# Fitting a helical minibinder to a bacterial ADP-ribose-binding protein

This site poses a mixed chemical problem. Its loops present a tryptophan and other nonpolar groups among backbone atoms and charged side chains, so a binder must cover greasy surface while giving polar groups partners to replace water.

The target is a bacterial ADP-ribose-binding protein: MNETPGNIWDHLGTAIICITTNGHLTKKGEAVLGRGCARQARERFPDLPARLGAVLSEGGNHVHVIGEGLVSFPVEESPWANPDLRLIRRSAEELRALADREGWTRVIVPRPGCGGGGLAWQDVRPLLADILDDRFTVITAP

The starting minibinder has 63 residues: LHFEFSPNITEEQARQVVGYIQEFRRAGRSGLSPSEELDELLREIFESYFENNVFFDLLPKFQ

The predicted pose of the binder on its target:
Amino acid sequence: MNETPGNIWDHLGTAIICITTNGHLTKKGEAVLGRGCARQARERFPDLPARLGAVLSEGGNHVHVIGEGLVSFPVEESPWANPDLRLIRRSAEELRALADREGWTRVIVPRPGCGGGGLAWQDVRPLLADILDDRFTVITAP
Amino acid sequence: LHFEFSPNITEEQARQVVGYIQEFRRAGRSGLSPSEELDELLREIFESYFENNVFFDLLPKFQ
């Protein structure tokens, strides 16, 4: 697992980009992409709340391919909950399995739950390093 | 705690919602069970007033 500072959006079109997400659905069946890289994704792709909402409705709060080279990486059950280390571990396992199935060779991951979620990277890093190999790069915003 | 949001909530209402979220998260970080009443309130807010995600454009600190 590699780590580097940078902007995840610089890799759009050349790598798979993970965005950190939650499992909440609105009454219209849309996902809530309210902060951090998830908000940035919504600003770039305004139909993304409806697309993520559809896959959450069918498959639950799991890792999903959501178009535009984007993959959802669940870190919390709802927008108001704390990030969940057990959920983050599960999401890393699902991401690894999905990359194996899809043959992905370059995957970008933000530090899950560490921005607005308030987790310390020293607590999250070991969970990811145990699961993710050198195909995966964790990017930290400068 | 029952209140009505319009689709165009005020900055004051937005700050109140952020306060509820911070309270919910604070209890979890302290190892306490958060209020079921507060959980249901936040669920209703996010189901009814954030359906199109427009509210997050008014709350840059919403974390």

All structures and binding outcomes here are computational estimates, and none has been measured. Each mutant is made from the template, meaning the best design so far.

## Mutant 1

Problem: Do R25W and F56R strengthen or weaken the complex?

Solution: They are predicted to weaken it greatly. In binder helix 1, Arg25 hydrogen-bonds to the backbone of target Pro79, Trp80, Ala81 and Gly116, a network tryptophan probably cannot reproduce. In helix 3, binder Phe56 lies against target Gly34. The mutant has no reliable placement, and either edit could be responsible.

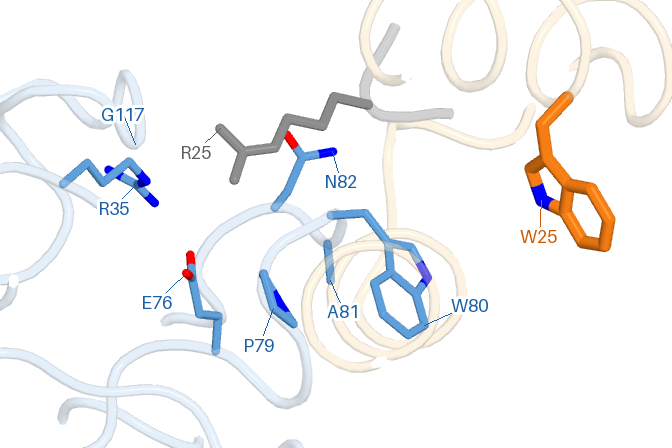
R25W is overlaid on the template near target Arg35 and Trp80, with the old side chain gray, the new one orange and target residues blue. These views use one predicted model apiece and draw its polar contacts as dashes; only those that persist from model to model count as bonds in the text.

## Mutant 2

Problem: Should I expect F46I with E47H to boost binding?

Solution: No, expect a steep decline. In binder helix 2, Phe46 nestles among target His24, Val32, Pro79 and Trp80, while binder Glu47 meets target Lys27. Isoleucine may underfill the ring's space, and histidine removes a negative charge, but their effects cannot be separated.

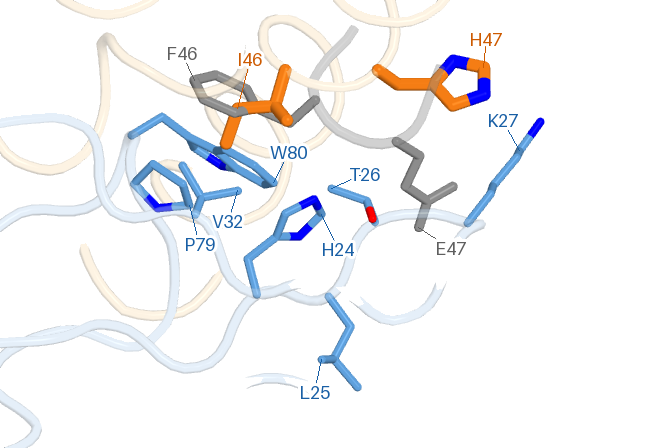
F46I and E47H are overlaid on the template near target His24, Lys27 and Trp80.

## Mutant 3

Problem: Would F56T with Q63Y strengthen the binder's grip?

Solution: No, the modelled grip is much weaker. Threonine lacks the flat face that binder Phe56 offers target Gly34, which may matter. The binder's terminal Gln63 only grazes target Arg35, though tyrosine there could also contribute.

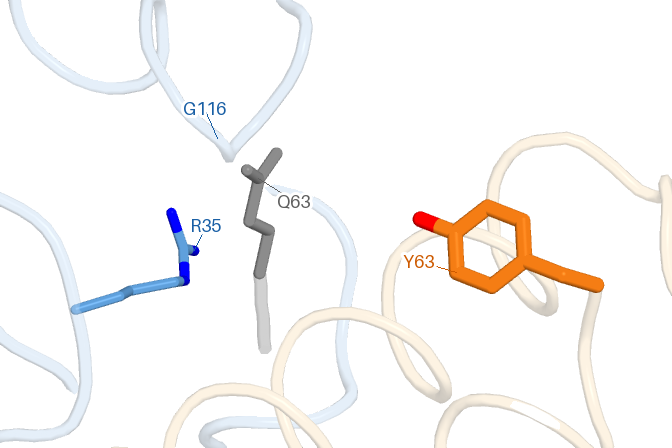
Q63Y is overlaid on the template near target Arg35 and Gly116.

## Mutant 4

Problem: What impact does E47T have on binding strength?

Solution: Predicted strength decreases sharply. Binder Glu47 rests against target Lys27. Threonine is shorter, neutral and less comfortable in a helix, so reach, charge attraction or helix stability may suffer.

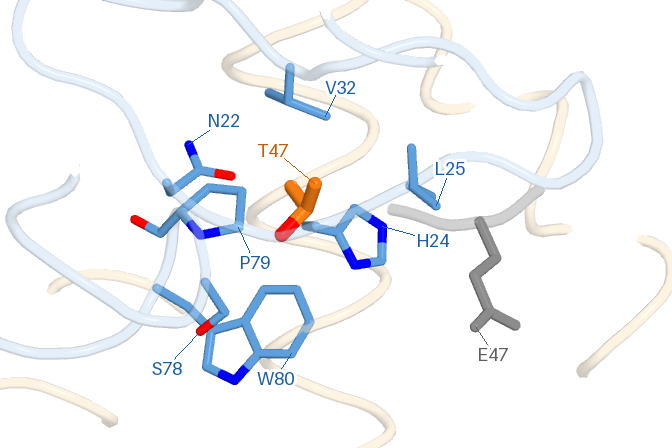
E47T is overlaid on the template near target His24, Val32 and Trp80.

## Mutant 5

Problem: What's the effect of F24L with N53S on binding?

Solution: Negative, and strongly so in the prediction. Binder Phe24, in helix 1, covers target Trp80 and Ala81. Binder Asn53, in helix 3, hydrogen-bonds to the backbone of target Ala31 and Leu33. Either smaller replacement may fall short of its partners.

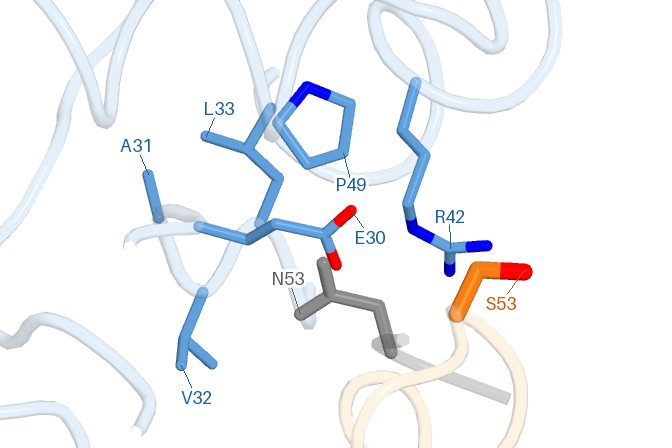
N53S is overlaid on the template near target Ala31, Leu33 and Arg42.

## Mutant 6

Problem: Does E47N strengthen or weaken the complex?

Solution: It greatly weakens the computed complex. Like threonine, asparagine shortens and neutralizes the binder side chain beside target Lys27, suggesting that this template benefits from glutamate's length or charge.

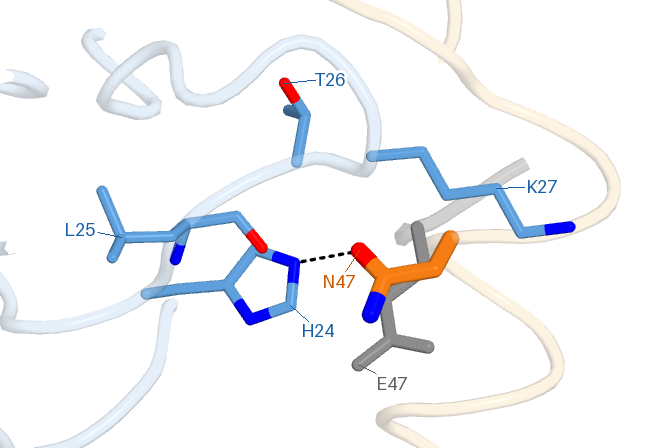
E47N is shown near target His24 and Lys27.

## Mutant 7

Problem: Should I expect F24L with R43S to boost binding?

Solution: No, expect a large decline. Binder Phe24 and Arg43 touch target Trp80 from helices 1 and 2. Trimming both plausibly uncovers its ring, although neither edit is tested alone.

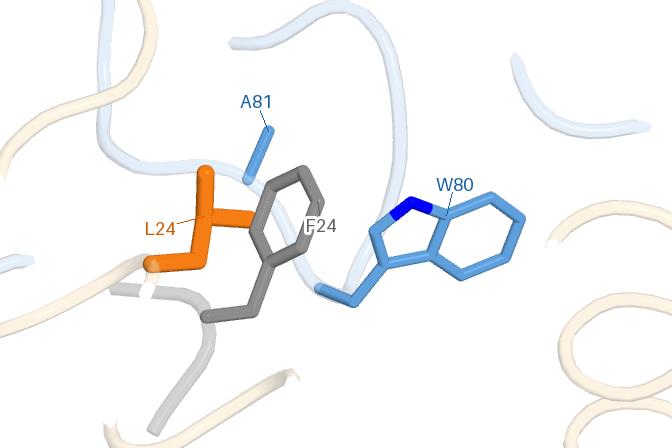
F24L is shown beside target Trp80 and Ala81.

## Mutant 8

Problem: Would F24R strengthen the binder's grip?

Solution: No, the predicted grip loosens severely. Binder Phe24 gives target Trp80 and Ala81 a rigid, nonpolar neighbor. Flexible, charged arginine is costly to bury and probably covers them poorly.

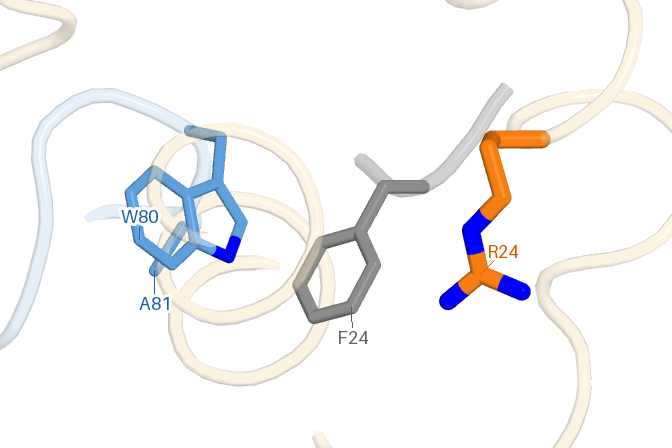
F24R is overlaid on the template beside target Trp80 and Ala81.

## Mutant 9

Problem: How does E51Q affect binding strength?

Solution: Computed strength decreases greatly. Glu51, in a binder loop, only brushes target Thr26, Lys28 and Glu30. Glutamine keeps its size and removes its charge, but these faint contacts do not explain the loss.

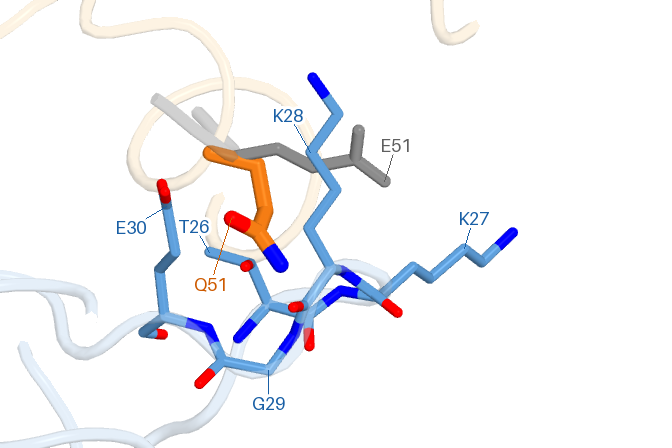
E51Q is overlaid on the template near target Thr26, Lys28 and Glu30.

## Mutant 10

Problem: What do F24R and F46R mean for binding?

Solution: Negative, by a wide predicted margin. Both binder phenylalanines border target Trp80. Arginines would crowd positive charge into this nonpolar patch, and F24R already fares badly alone.

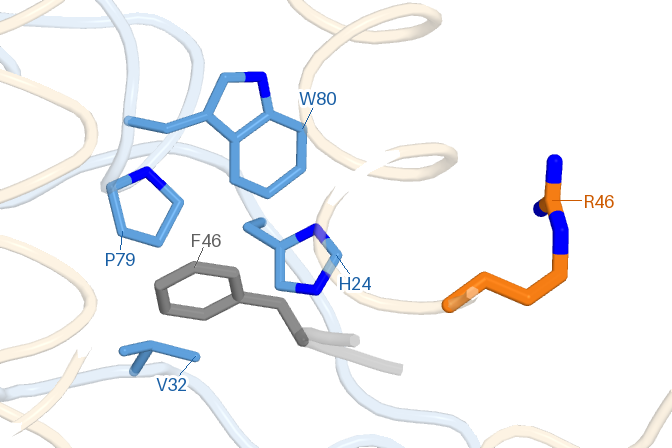
F46R is overlaid on the template near target His24, Val32, Pro79 and Trp80.

## Mutant 11

Problem: Does L42K strengthen or weaken the complex?

Solution: It is expected to weaken it drastically. Binder Leu42, in helix 2, presses against target Trp80. Lysine likely brings a water-seeking charge where a nonpolar side chain fits better.

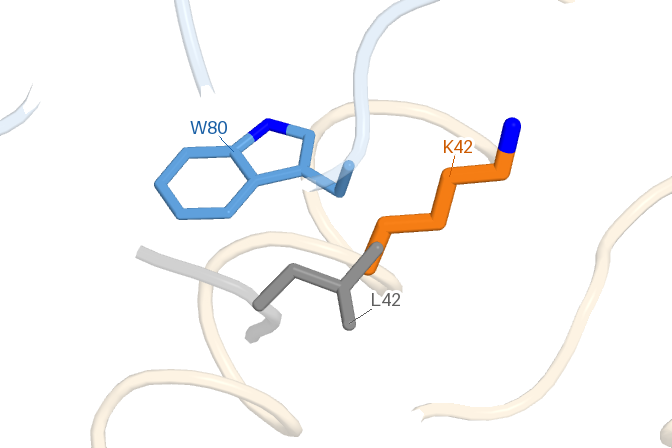
L42K is shown beside target Trp80.

## Mutant 12

Problem: Should I expect I21K with F24N to boost binding?

Solution: No, expect a major decline. Binder Ile21 and Phe24 sit a turn apart in helix 1, both against target Trp80. Making them charged and polar probably dismantles that hydrophobic wall.

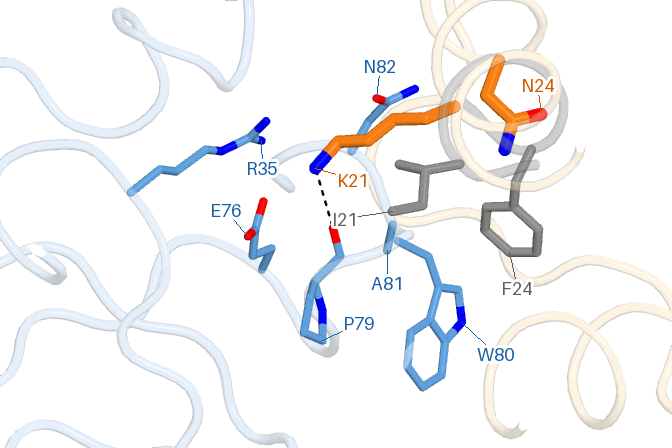
I21K and F24N are shown near target Trp80 and Ala81.

## Mutant 13

Problem: Would F62V strengthen the binder's grip?

Solution: No, the modelled grip is far weaker. Binder Phe62, in helix 3, hardly reaches target Arg35, so contacts do not explain this. Smaller, branched valine might unsettle the binder's own fold.

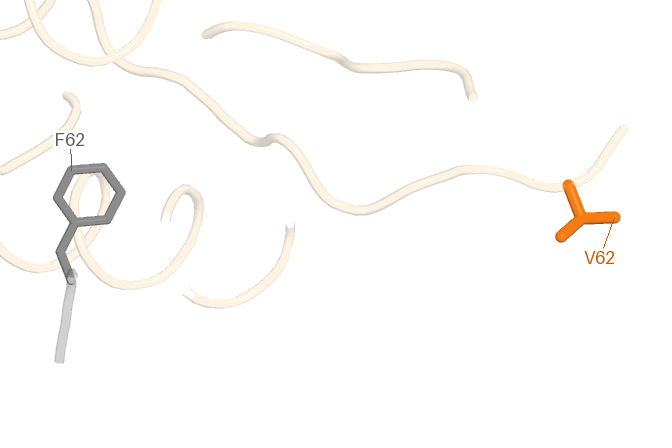
F62V is overlaid on the template, with no target residue close enough to draw.

## Mutant 14

Problem: What impact do I21W and R25Y have on binding strength?

Solution: Predicted strength decreases steeply. Tryptophan at binder position 21 may crowd target Trp80, while tyrosine is unlikely to replace the hydrogen bonds from binder Arg25 to the target backbone. The starting design remains the template.

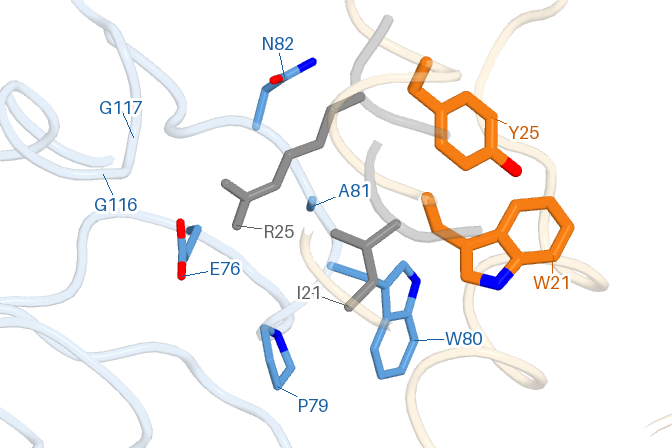
I21W and R25Y are overlaid on the template near target Pro79, Trp80 and Asn82.

## Mutant 15

Problem: What's the effect of G28Q with E47N on binding?

Solution: Positive, with a large predicted gain. Binder Gly28, in helix 1, scarcely meets target Asn82. Glutamine hydrogen-bonds to that residue's backbone and side chain and leans on target Ala81. Binder Asn47 keeps contact with target Lys27 and adds a hydrogen bond to target His24.

E47N alone fares badly in mutant 6, so G28Q makes the difference between those mutants, plausibly by anchoring helix 1. Whether Asn47 helps in its company is unresolved. Both edits enter the template.

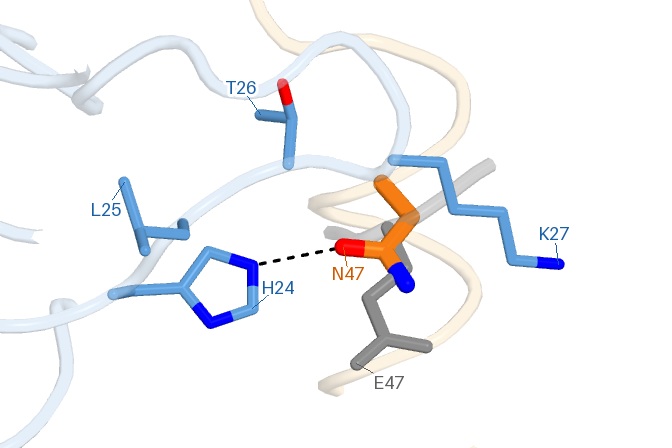
E47N is shown near target His24, Thr26 and Lys27.

## Mutant 16

Problem: Do L42F and F46I strengthen or weaken the complex?

Solution: They severely weaken the predicted complex, so the template stays. Binder Leu42 touches target Trp80, and binder Phe46 touches target Val32, Pro79 and Trp80. The edits preserve nonpolar character but move the ring by a helical turn, suggesting that shape matters too.

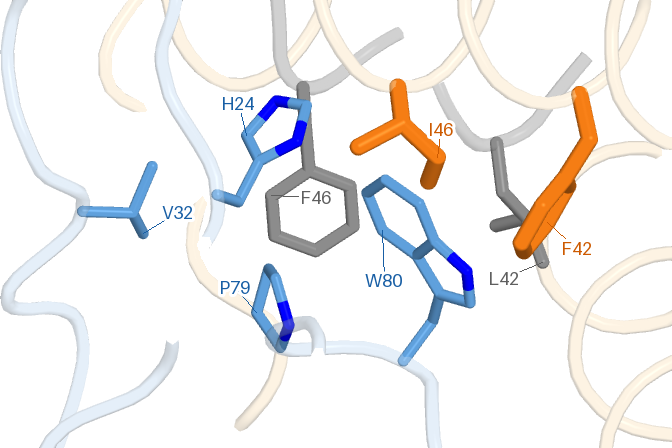
L42F and F46I are shown near target Val32, Pro79 and Trp80.

## Mutant 17

Problem: Should I expect F50A to boost binding?

Solution: Yes, a large boost is predicted, and the edit is kept. Phe50, in a binder loop, lies against target Thr26, Lys28 and Glu30, whereas alanine merely skims target Thr26 and Val32.

Elsewhere, binder Arg43 gains contact with target His24, binder Asn53 hydrogen-bonds to target Arg42, and binder Phe56 reaches target Arg35. Binder Asn47 loses contact with target Lys27. Removing a bulky ring from polar surroundings may let the helices settle better.

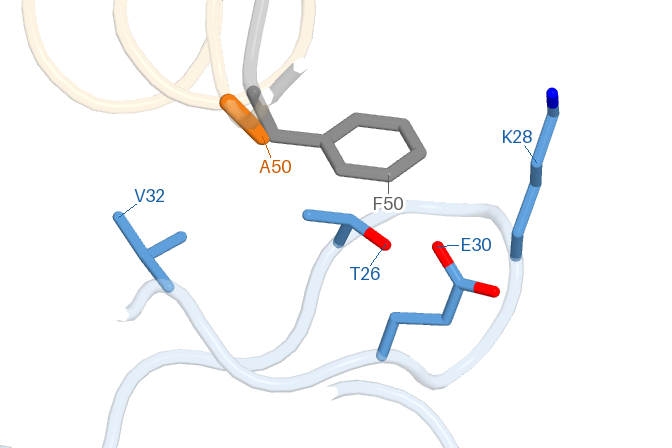
F50A is shown near target Thr26, Lys28, Glu30 and Val32.

## What this target wants

The best design carries G28Q, E47N and F50A, ranks far above the start, and has a confidently predicted interface: LHFEFSPNITEEQARQVVGYIQEFRRAQRSGLSPSEELDELLREIFNSYAENNVFFDLLPKFQ

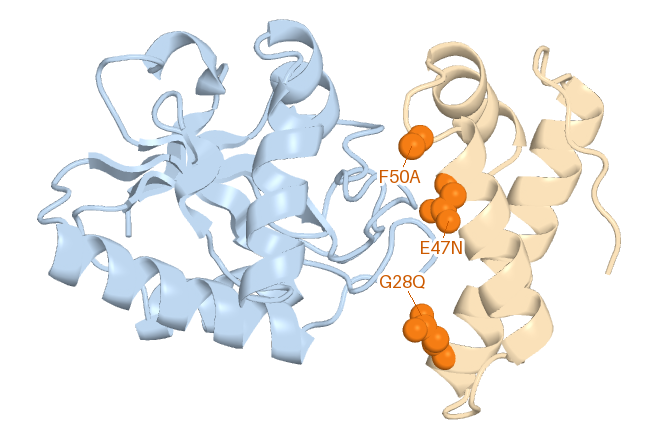
The final complex shows the target in pale blue, the binder in pale orange and side chains that differ from the start as orange spheres.

The predictions favor a fitted nonpolar enclosure for target Trp80, with aliphatic Ile21 and Leu42 and aromatic Phe24 and Phe46 on the binder. Binder Asp39 adds a hydrogen bond to that tryptophan.

Around this core, they favor polar side chains that reach their partners. Binder Arg25 bonds to the target's loop backbone, binder Gln28 and Arg29 to target Asn82, and binder Arg43 and Asn47 to target His24. On helix 3, binder Asn53 bonds to target Arg42, binder Phe56 covers target Gly34 and Arg35, and binder Asp57 forms a salt bridge with target Arg39. Most of these roles are not tested singly.

The predictions also prefer small alanine to phenylalanine at binder position 50. They disfavor adding charge to the nonpolar enclosure or reshuffling its rings, and they caution against treating binder Glu51 and Phe62 as free to change just because their contacts look slight.